Engineer: The target is a C1q domain-containing protein from Ostreidae.

Target sequence: MKKASAFKRSGIPEKARAADTPIAFYAYSSHTFPRPSDHFILNFDTIITNLGNGYHPHSGTFIAIRPGYYVFTWSFRIQRDAHISTELVVNDTPRGSVYYDATEKVDGNTGGTVVVHVNQGDEVFIRTTNTNYNLGDILSDNAGRTYFGGWLLS

Starting minibinder: GSLFLIIDVELDDDNKVKVLDINVYRDDEELDLKGVEIEAELVEVESDDDKPLRIRVKLKDKDDDDAVTFILRLKKIGKVYRAVGKKD

Structure prediction before any mutation:
């Protein structure tokens, strides 16, 4: 049973809107993803920034608590002789992808940045693509982190 | 103002809900859930694999007899289930 009349009553404190409160996150992985399958959601377990608490490490997803245009950026490091493609997905729709081929090369990082509109409750995450060409490990250590971050443009 | 809820859960083999993470916002400000009792359980036991799972999430403040209840559709994301809902 709710207090429906109470929340529109004169007794409800008038509070300034917190629309200028920043929304931003940045997280990286503390460990290797060994031979991730296709459409594997990368979980970035080490949170550095999580203003608004939109990033959820159990699912590896960011949930937008406010609608608007966001910048999202991600990077991944792959082992020597690997080749892997990753994509940023909003709900069920890929909105950007990045590919790196380290065949006969050393390990290295690549990444992408997108600027996209999202609605309240939209989920955003990084996953491997569903290509048959994904091979090898995604690495993450002090020499080069696999990471995901973003912020609301306001 | 309206409430906006995000909840991540795991389901065990008996469909018992384990809450991994929960956030509740009122007008874009996250509420402090200290002193709030959280109950989460499946509403339907799936007898048909095509039906979406639903979860009942009940929030009860210890200082208030009133409770807020959400009945939401779960979406599977890897090994985790997510529900998102809004209530005025």
């Amino acid at each position: 049973m709710k207090k429906a009349s109470a929340f529109k009553r004169s007794g409800i404190p008038e509070k300034a809107r917190a629309a200028d409160t920043p929304i931003a996150f940045y997280a990286y992985s503390s460990h290797t993803f060994p031979r991730p399958s296709d459409h594997f959601i990368l979980n970035f377990d080490t949170i550095i920034t999580n203003l608004g608490n939109g990033y959820h490490p159990h699912s590896g997803t960011f949930i937008a608590i406010r609608p608007g245009y966001y910048v999202f950026t991600w990077s991944f490091r792959i082992q020597r002789d690997a080749h892997i493609s990753t994509e940023l997905v909003v709900n069920d729709t890929p909105r950007g992808s990045v590919y790196y081929d380290a065949t006969e090369k050393v390990d290295g990082n690549t990444g992408g940045t997108v600027v996209v509109h999202v609605n309240q409750g939209d989920e955003v995450f990084i996953r491997t693509t569903n290509t048959n060409y994904n091979l090898g490990d995604i690495l993450s250590d002090n020499a080069g982190r696999t990471y995901f971050g973003g912020w609301l443009l306001s | 103002g309206s409430l906006f809820l995000i909840i991540d859960v795991e389901l065990d083999d008996d469909n018992k809900v384990k809450v991994l993470d929960i956030n509740v916002y009122r007008d874009d400000e996250e509420l402090d859930l200290k002193g709030v009792e959280i109950e989460a359980e499946l509403v339907e036991v799936e007898s048909d694999d095509d039906k979406p799972l639903r979860i009942r999430v009940k929030l009860k403040d210890k200082d208030d007899d009133d409770a807020v209840t959400f009945i939401l559709r779960l979406k599977k994301i890897g090994k985790v289930y997510r529900a998102v809902g809004k209530k005025d």

All structures and effects on binding here come from computation, not from experiment.

Should I expect the binder swap Y25R to leave binding intact, or change it?

Analyst: Change it, much for the worse, in the prediction. On binder strand 2, Y25 hydrogen-bonds to the backbone of target G52 and N53 and rests against I65. The arginine variant has no reliable placement, so I can only infer that it fails to replace those contacts.

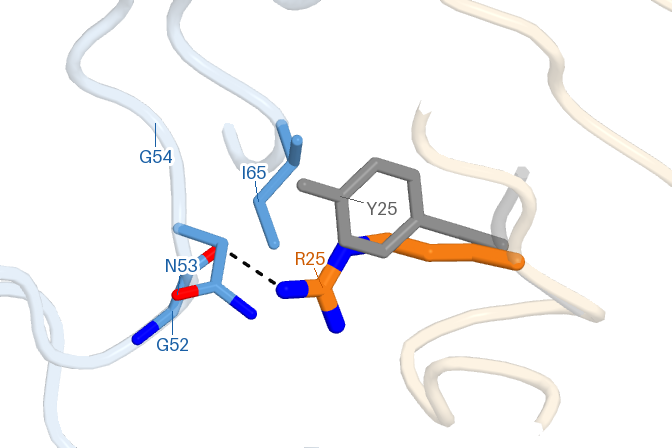
Y25R near target G52, N53 and I65, with the old side chain gray, the new one orange and target residues blue. The close-ups each come from a single predicted structure, whose polar contacts are dashed; only those that persist from model to model count as bonds in the text.

Engineer: For Y25P, which way does predicted binding move?

Analyst: Sharply downward, again without a dependable pose. Proline lacks tyrosine's aromatic ring and hydroxyl, and may also distort the strand.

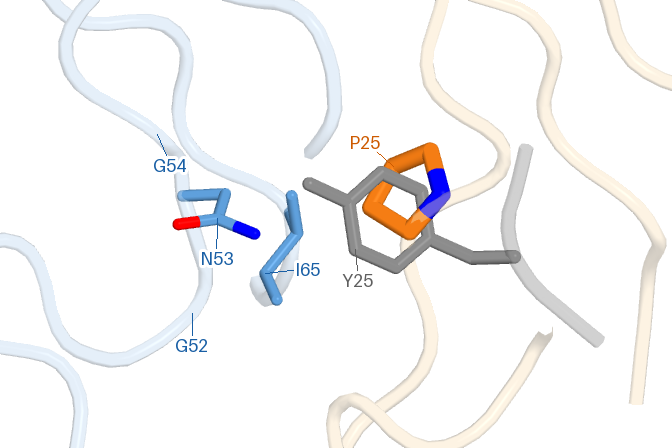
Y25P laid onto the earlier pose, near target G52, N53 and I65.

Engineer: Does D28Y weaken or strengthen binding?

Analyst: It greatly strengthens predicted binding. In this binder loop, aspartate lies against target R66, while tyrosine reaches P67 and Q120 too. Binder F4 also gains contact with target I63. The broad ring probably covers this surface better. D28Y joins the parent sequence.

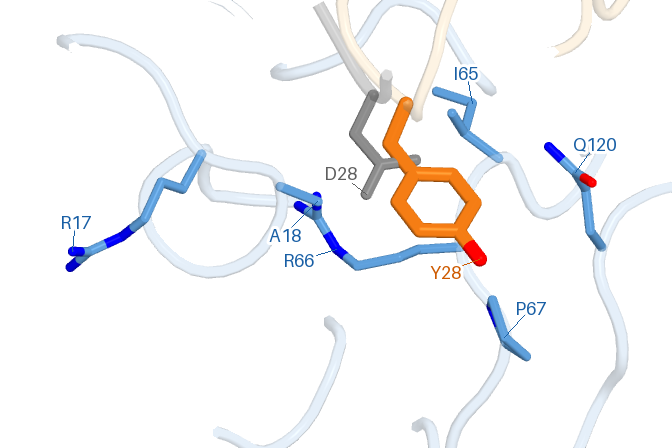
D28Y beside target R66, P67 and Q120.

Engineer: Is binding stronger or weaker with D21N?

Analyst: Weaker, as modelled. Both side chains hydrogen-bond from strand 2 to target H56, so the negative charge may be what matters. Binder L31 also loses contact with target A6. D21 stays.

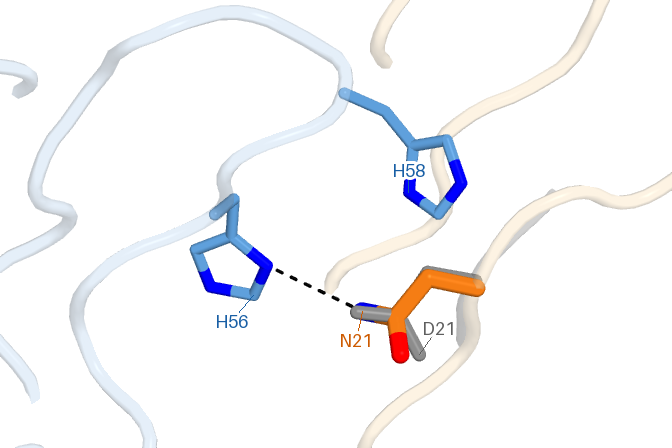
D21N beside target H56 and H58.

Engineer: Relative to the parent sequence, is K75Q a tighter or looser binder?

Analyst: Looser, by prediction. K75, on binder strand 6, forms a salt bridge with target E123, which neutral glutamine only grazes. Elsewhere, binder K86 gains a hydrogen bond to target Q120 and binder L31 leaves target A6. The lost charge pair is the likeliest cause.

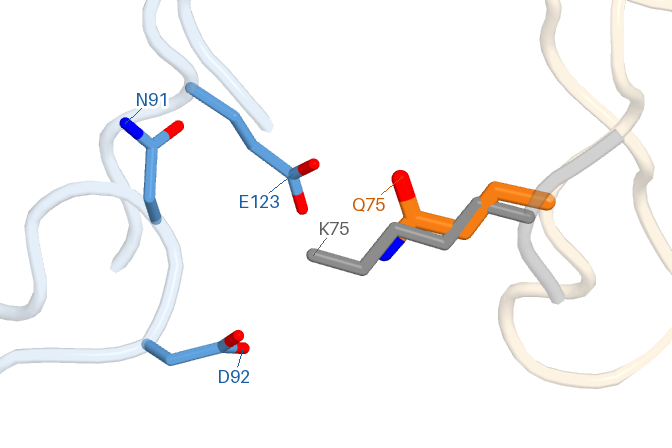
K75Q near target D92 and E123.

Engineer: Can V80Q out-bind the parent sequence?

Analyst: No, it is predicted to fall short. Valine on strand 7 sits against target H58 and S59. Glutamine keeps the H58 contact and hydrogen-bonds to its backbone, but gives up S59, and binder L31 again leaves target A6. A compact, nonpolar side chain seems to fit better.

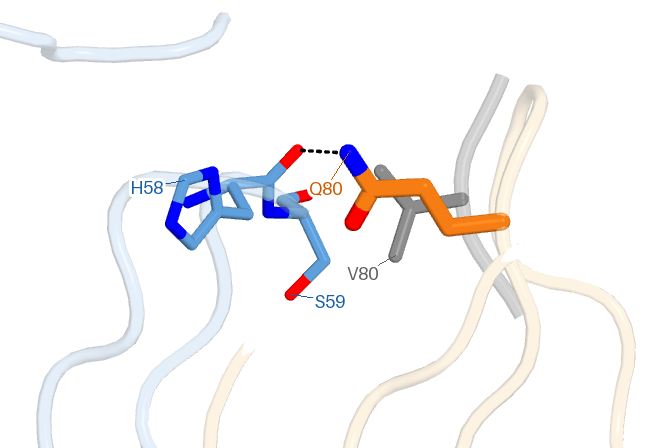
V80Q beside target H58 and S59.

Engineer: Should I expect Y25F to preserve binding, or change it?

Analyst: Expect a large change for the worse. Phenylalanine still meets target I65 but cannot hydrogen-bond to the G52 and N53 backbone. Binder F4, E29 and D64 also lose their respective contacts with target I63, T21 and S5. Since only the hydroxyl is removed, its bonds probably anchor the wider interface.

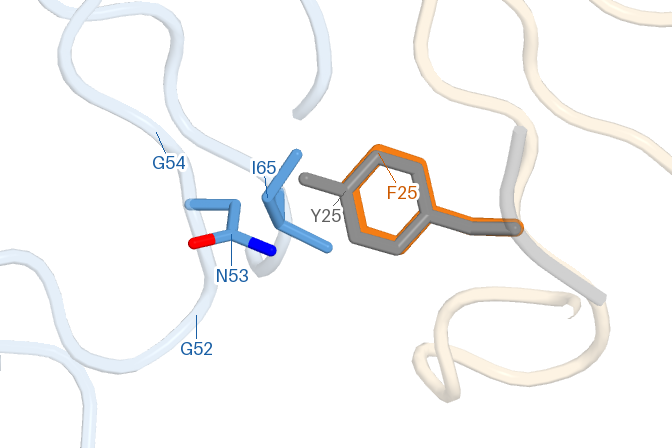
Y25F near target G52, N53 and I65.

Engineer: In which direction does R82K move binding?

Analyst: Neither way, in the prediction. Arginine on strand 7 hydrogen-bonds to target T61 and leans on I63, while lysine touches both without that bond. Binder D8 gains a hydrogen bond to target S59 and binder V84 meets target I63, which may compensate. The parent sequence keeps R82.

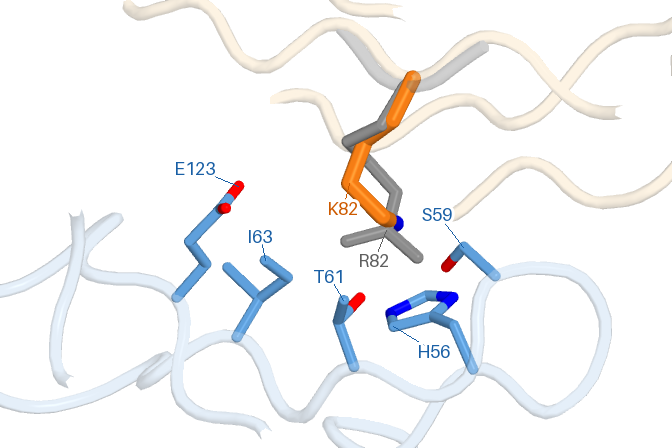
R82K near target S59, T61 and I63.

Engineer: Does G1E strengthen binding or weaken it?

Analyst: Neither; computed binding is steady. The binder's first residue has no lasting target contact as glycine, and reaches target R9 as glutamate. Binder L31 leaves target A6 here too, suggesting that this loss alone does not explain the earlier declines.

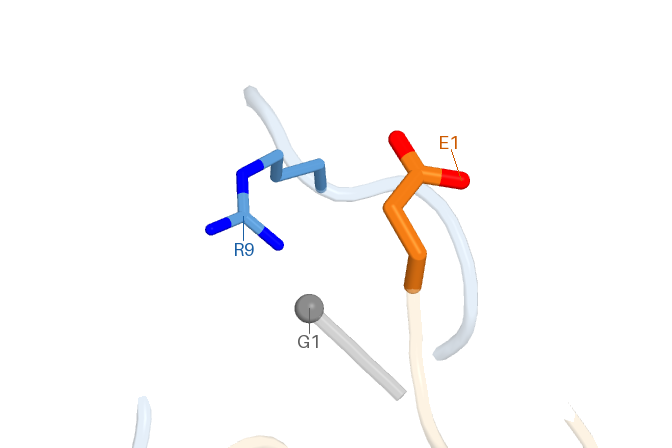
G1E beside target R9.

Engineer: Which word suits binding with V36A, stronger or weaker?

Analyst: Neither; it is predicted to be about equal. Both residues contact target F7 from strand 3, so valine's extra bulk appears dispensable.

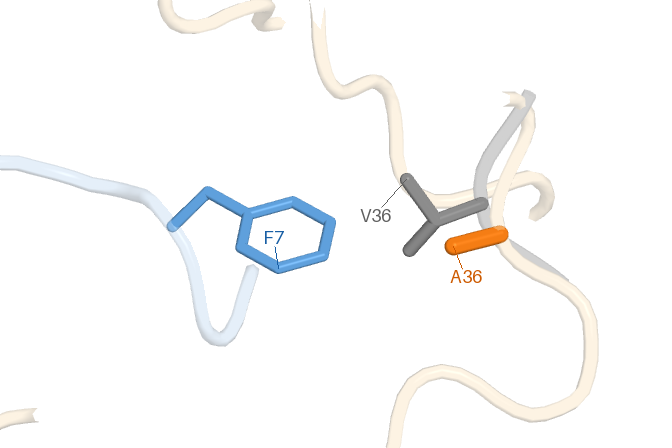
V36A beside target F7.

Engineer: Is I6V tighter or looser than the parent sequence?

Analyst: Neither; modelled affinity is about the same. Valine is a carbon shorter but keeps isoleucine's contacts from strand 1 to target H56 and I63, which probably explains the tolerance.

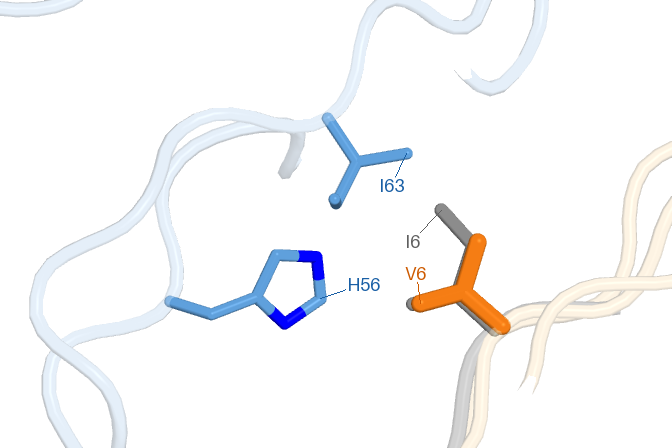
I6V beside target H56 and I63.

Engineer: Can D8E out-bind the parent sequence?

Analyst: Yes, the prediction says it can. Aspartate on strand 1 only skims target H56, H58 and S59 in the parent. Glutamate settles against H56 and hydrogen-bonds to S59. The charge is unchanged, so the extra reach is the likely benefit. D8E is carried forward with D28Y.

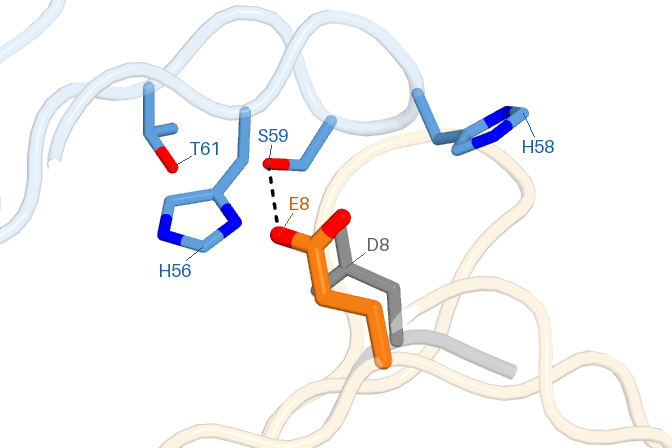
D8E near target H56, H58 and S59.

Engineer: Should K87V leave binding intact, or alter it?

Analyst: Leave it intact, as computed. Neither residue holds a target contact from this part of strand 7. Binder R26 gains a hydrogen bond to the target F7 backbone and binder D66 meets target S5, without evident benefit.

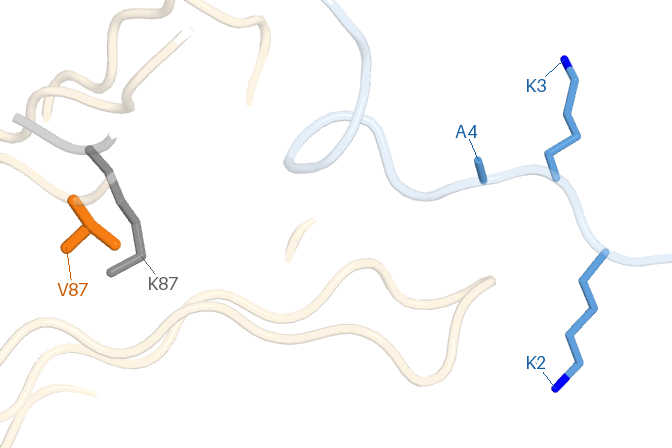
K87V with target K2, K3 and A4.

Engineer: Which way does binding go with D66N?

Analyst: No clear movement is predicted. Aspartate in this binder loop has no persistent partner on the target, and asparagine merely brushes target K8, so little seems to depend on it.

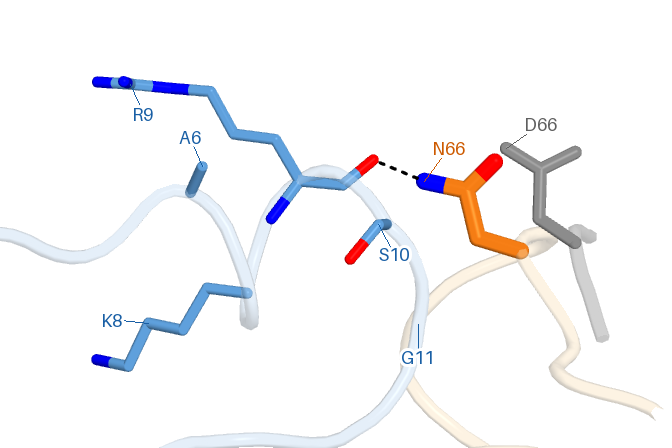
D66N near target K8 and R9.

Engineer: Does K87I weaken or strengthen binding?

Analyst: Neither; predicted binding holds level. Isoleucine, like lysine and valine here, makes no sustained target contact. The salt bridge from binder E29 to target R66 disappears at no apparent cost.

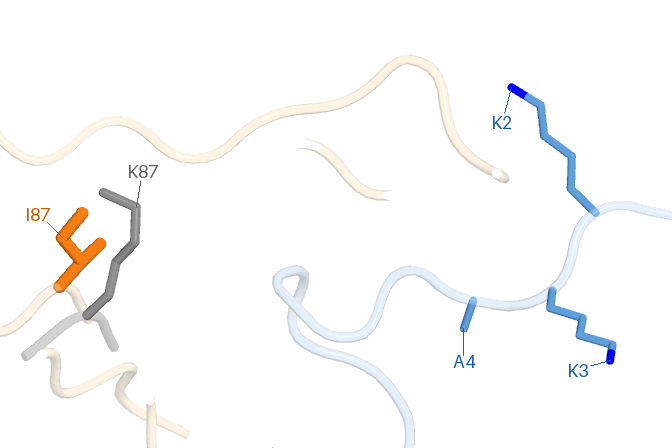
K87I with target K2, K3 and A4.

Engineer: If the next step is R26K, is binding stronger or weaker?

Analyst: About equal, as modelled. Arginine on strand 2 just grazes target F7 and K8, and lysine just grazes R9. Such glancing contacts probably contribute little.

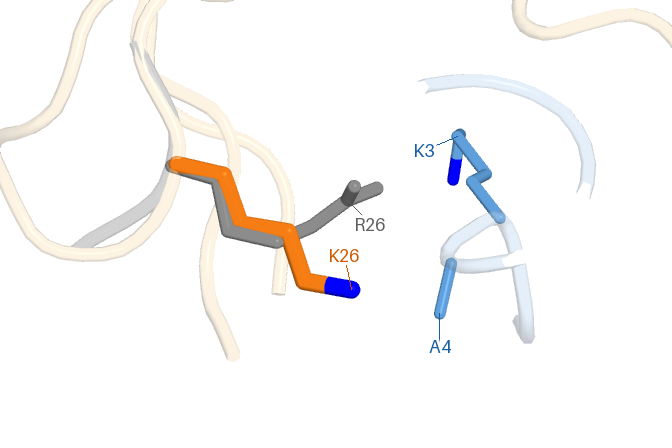
R26K with target K3 and A4, the old binder laid onto the new pose.

Engineer: Does R82Q make a tighter or looser binder than the parent sequence?

Analyst: Neither; expected affinity roughly matches. Glutamine loses arginine's salt bridge and packing with target E123, but keeps the T61 hydrogen bond and I63 contact and adds a hydrogen bond to S59. Binder R26 also engages target F7 and R9, and binder D66 pairs with target K8. These gains may offset the loss.

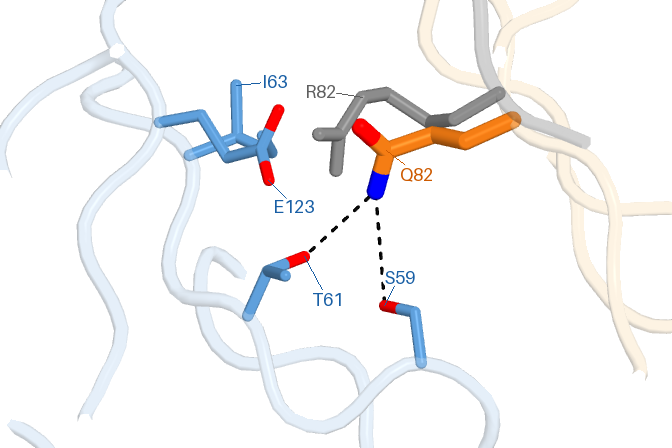
R82Q near target S59, T61, I63 and E123.

Engineer: Can R26W out-bind the parent sequence?

Analyst: No, the prediction is a tie. Arginine's faint contacts with target F7 and K8 go, and tryptophan finds no stable replacement. The binder shifts its pose and its E30 settles against target N53. The large ring seems to add nothing without a surface to cover.

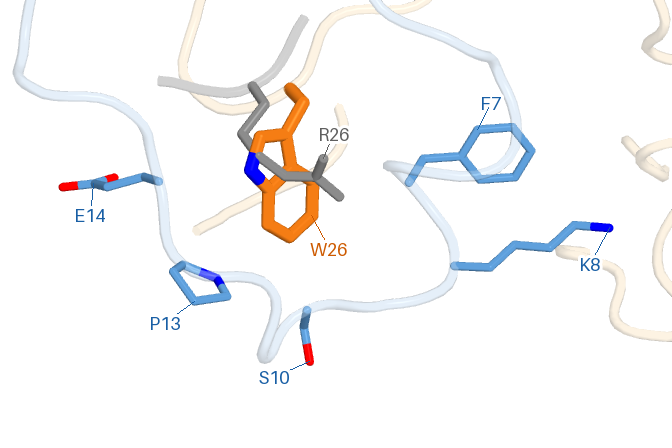
R26W with target F7, K8 and P13.

Engineer: Which design comes out best overall?

Analyst: D8E/D28Y, which has a confidently modelled interface and is predicted to bind far better than the start.

Its sequence: GSLFLIIEVELDDDNKVKVLDINVYRDYEELDLKGVEIEAELVEVESDDDKPLRIRVKLKDKDDDDAVTFILRLKKIGKVYRAVGKKD

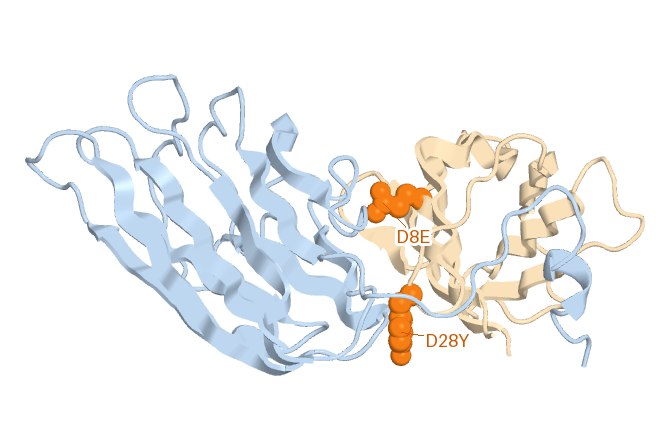
The whole final complex, with the target pale blue, the binder pale orange and the D8E/D28Y side chains as orange spheres.

Engineer: What does this target want from a binder?

Analyst: The predictions favor tyrosine at binder position 25, with its ring on target I65 and its hydroxyl at the G52 and N53 backbone. They favor another tyrosine at binder position 28, covering target R66 and P67.

Around target H56, H58 and S59, they prefer a binder with glutamate's reach at 8, aspartate at 21 and compact valine at 80. Opposite target D92 and E123, they prefer the positive charge of binder K75. Nonpolar binder residues complete the modelled interface: F4 and I6 around target I63, L20 on target H58, I77 on target S59 and T61, and L31, V36, L59 and V68 around target F7.

The binder tolerates valine at 6, alanine at 36 and lysine or glutamine at 82, while the swaps tried at peripheral positions 1, 26, 66 and 87 bring no predicted gain. The predictions argue against neutralizing binder D21 or K75, placing glutamine at 80 and, above all, replacing Y25, even with phenylalanine.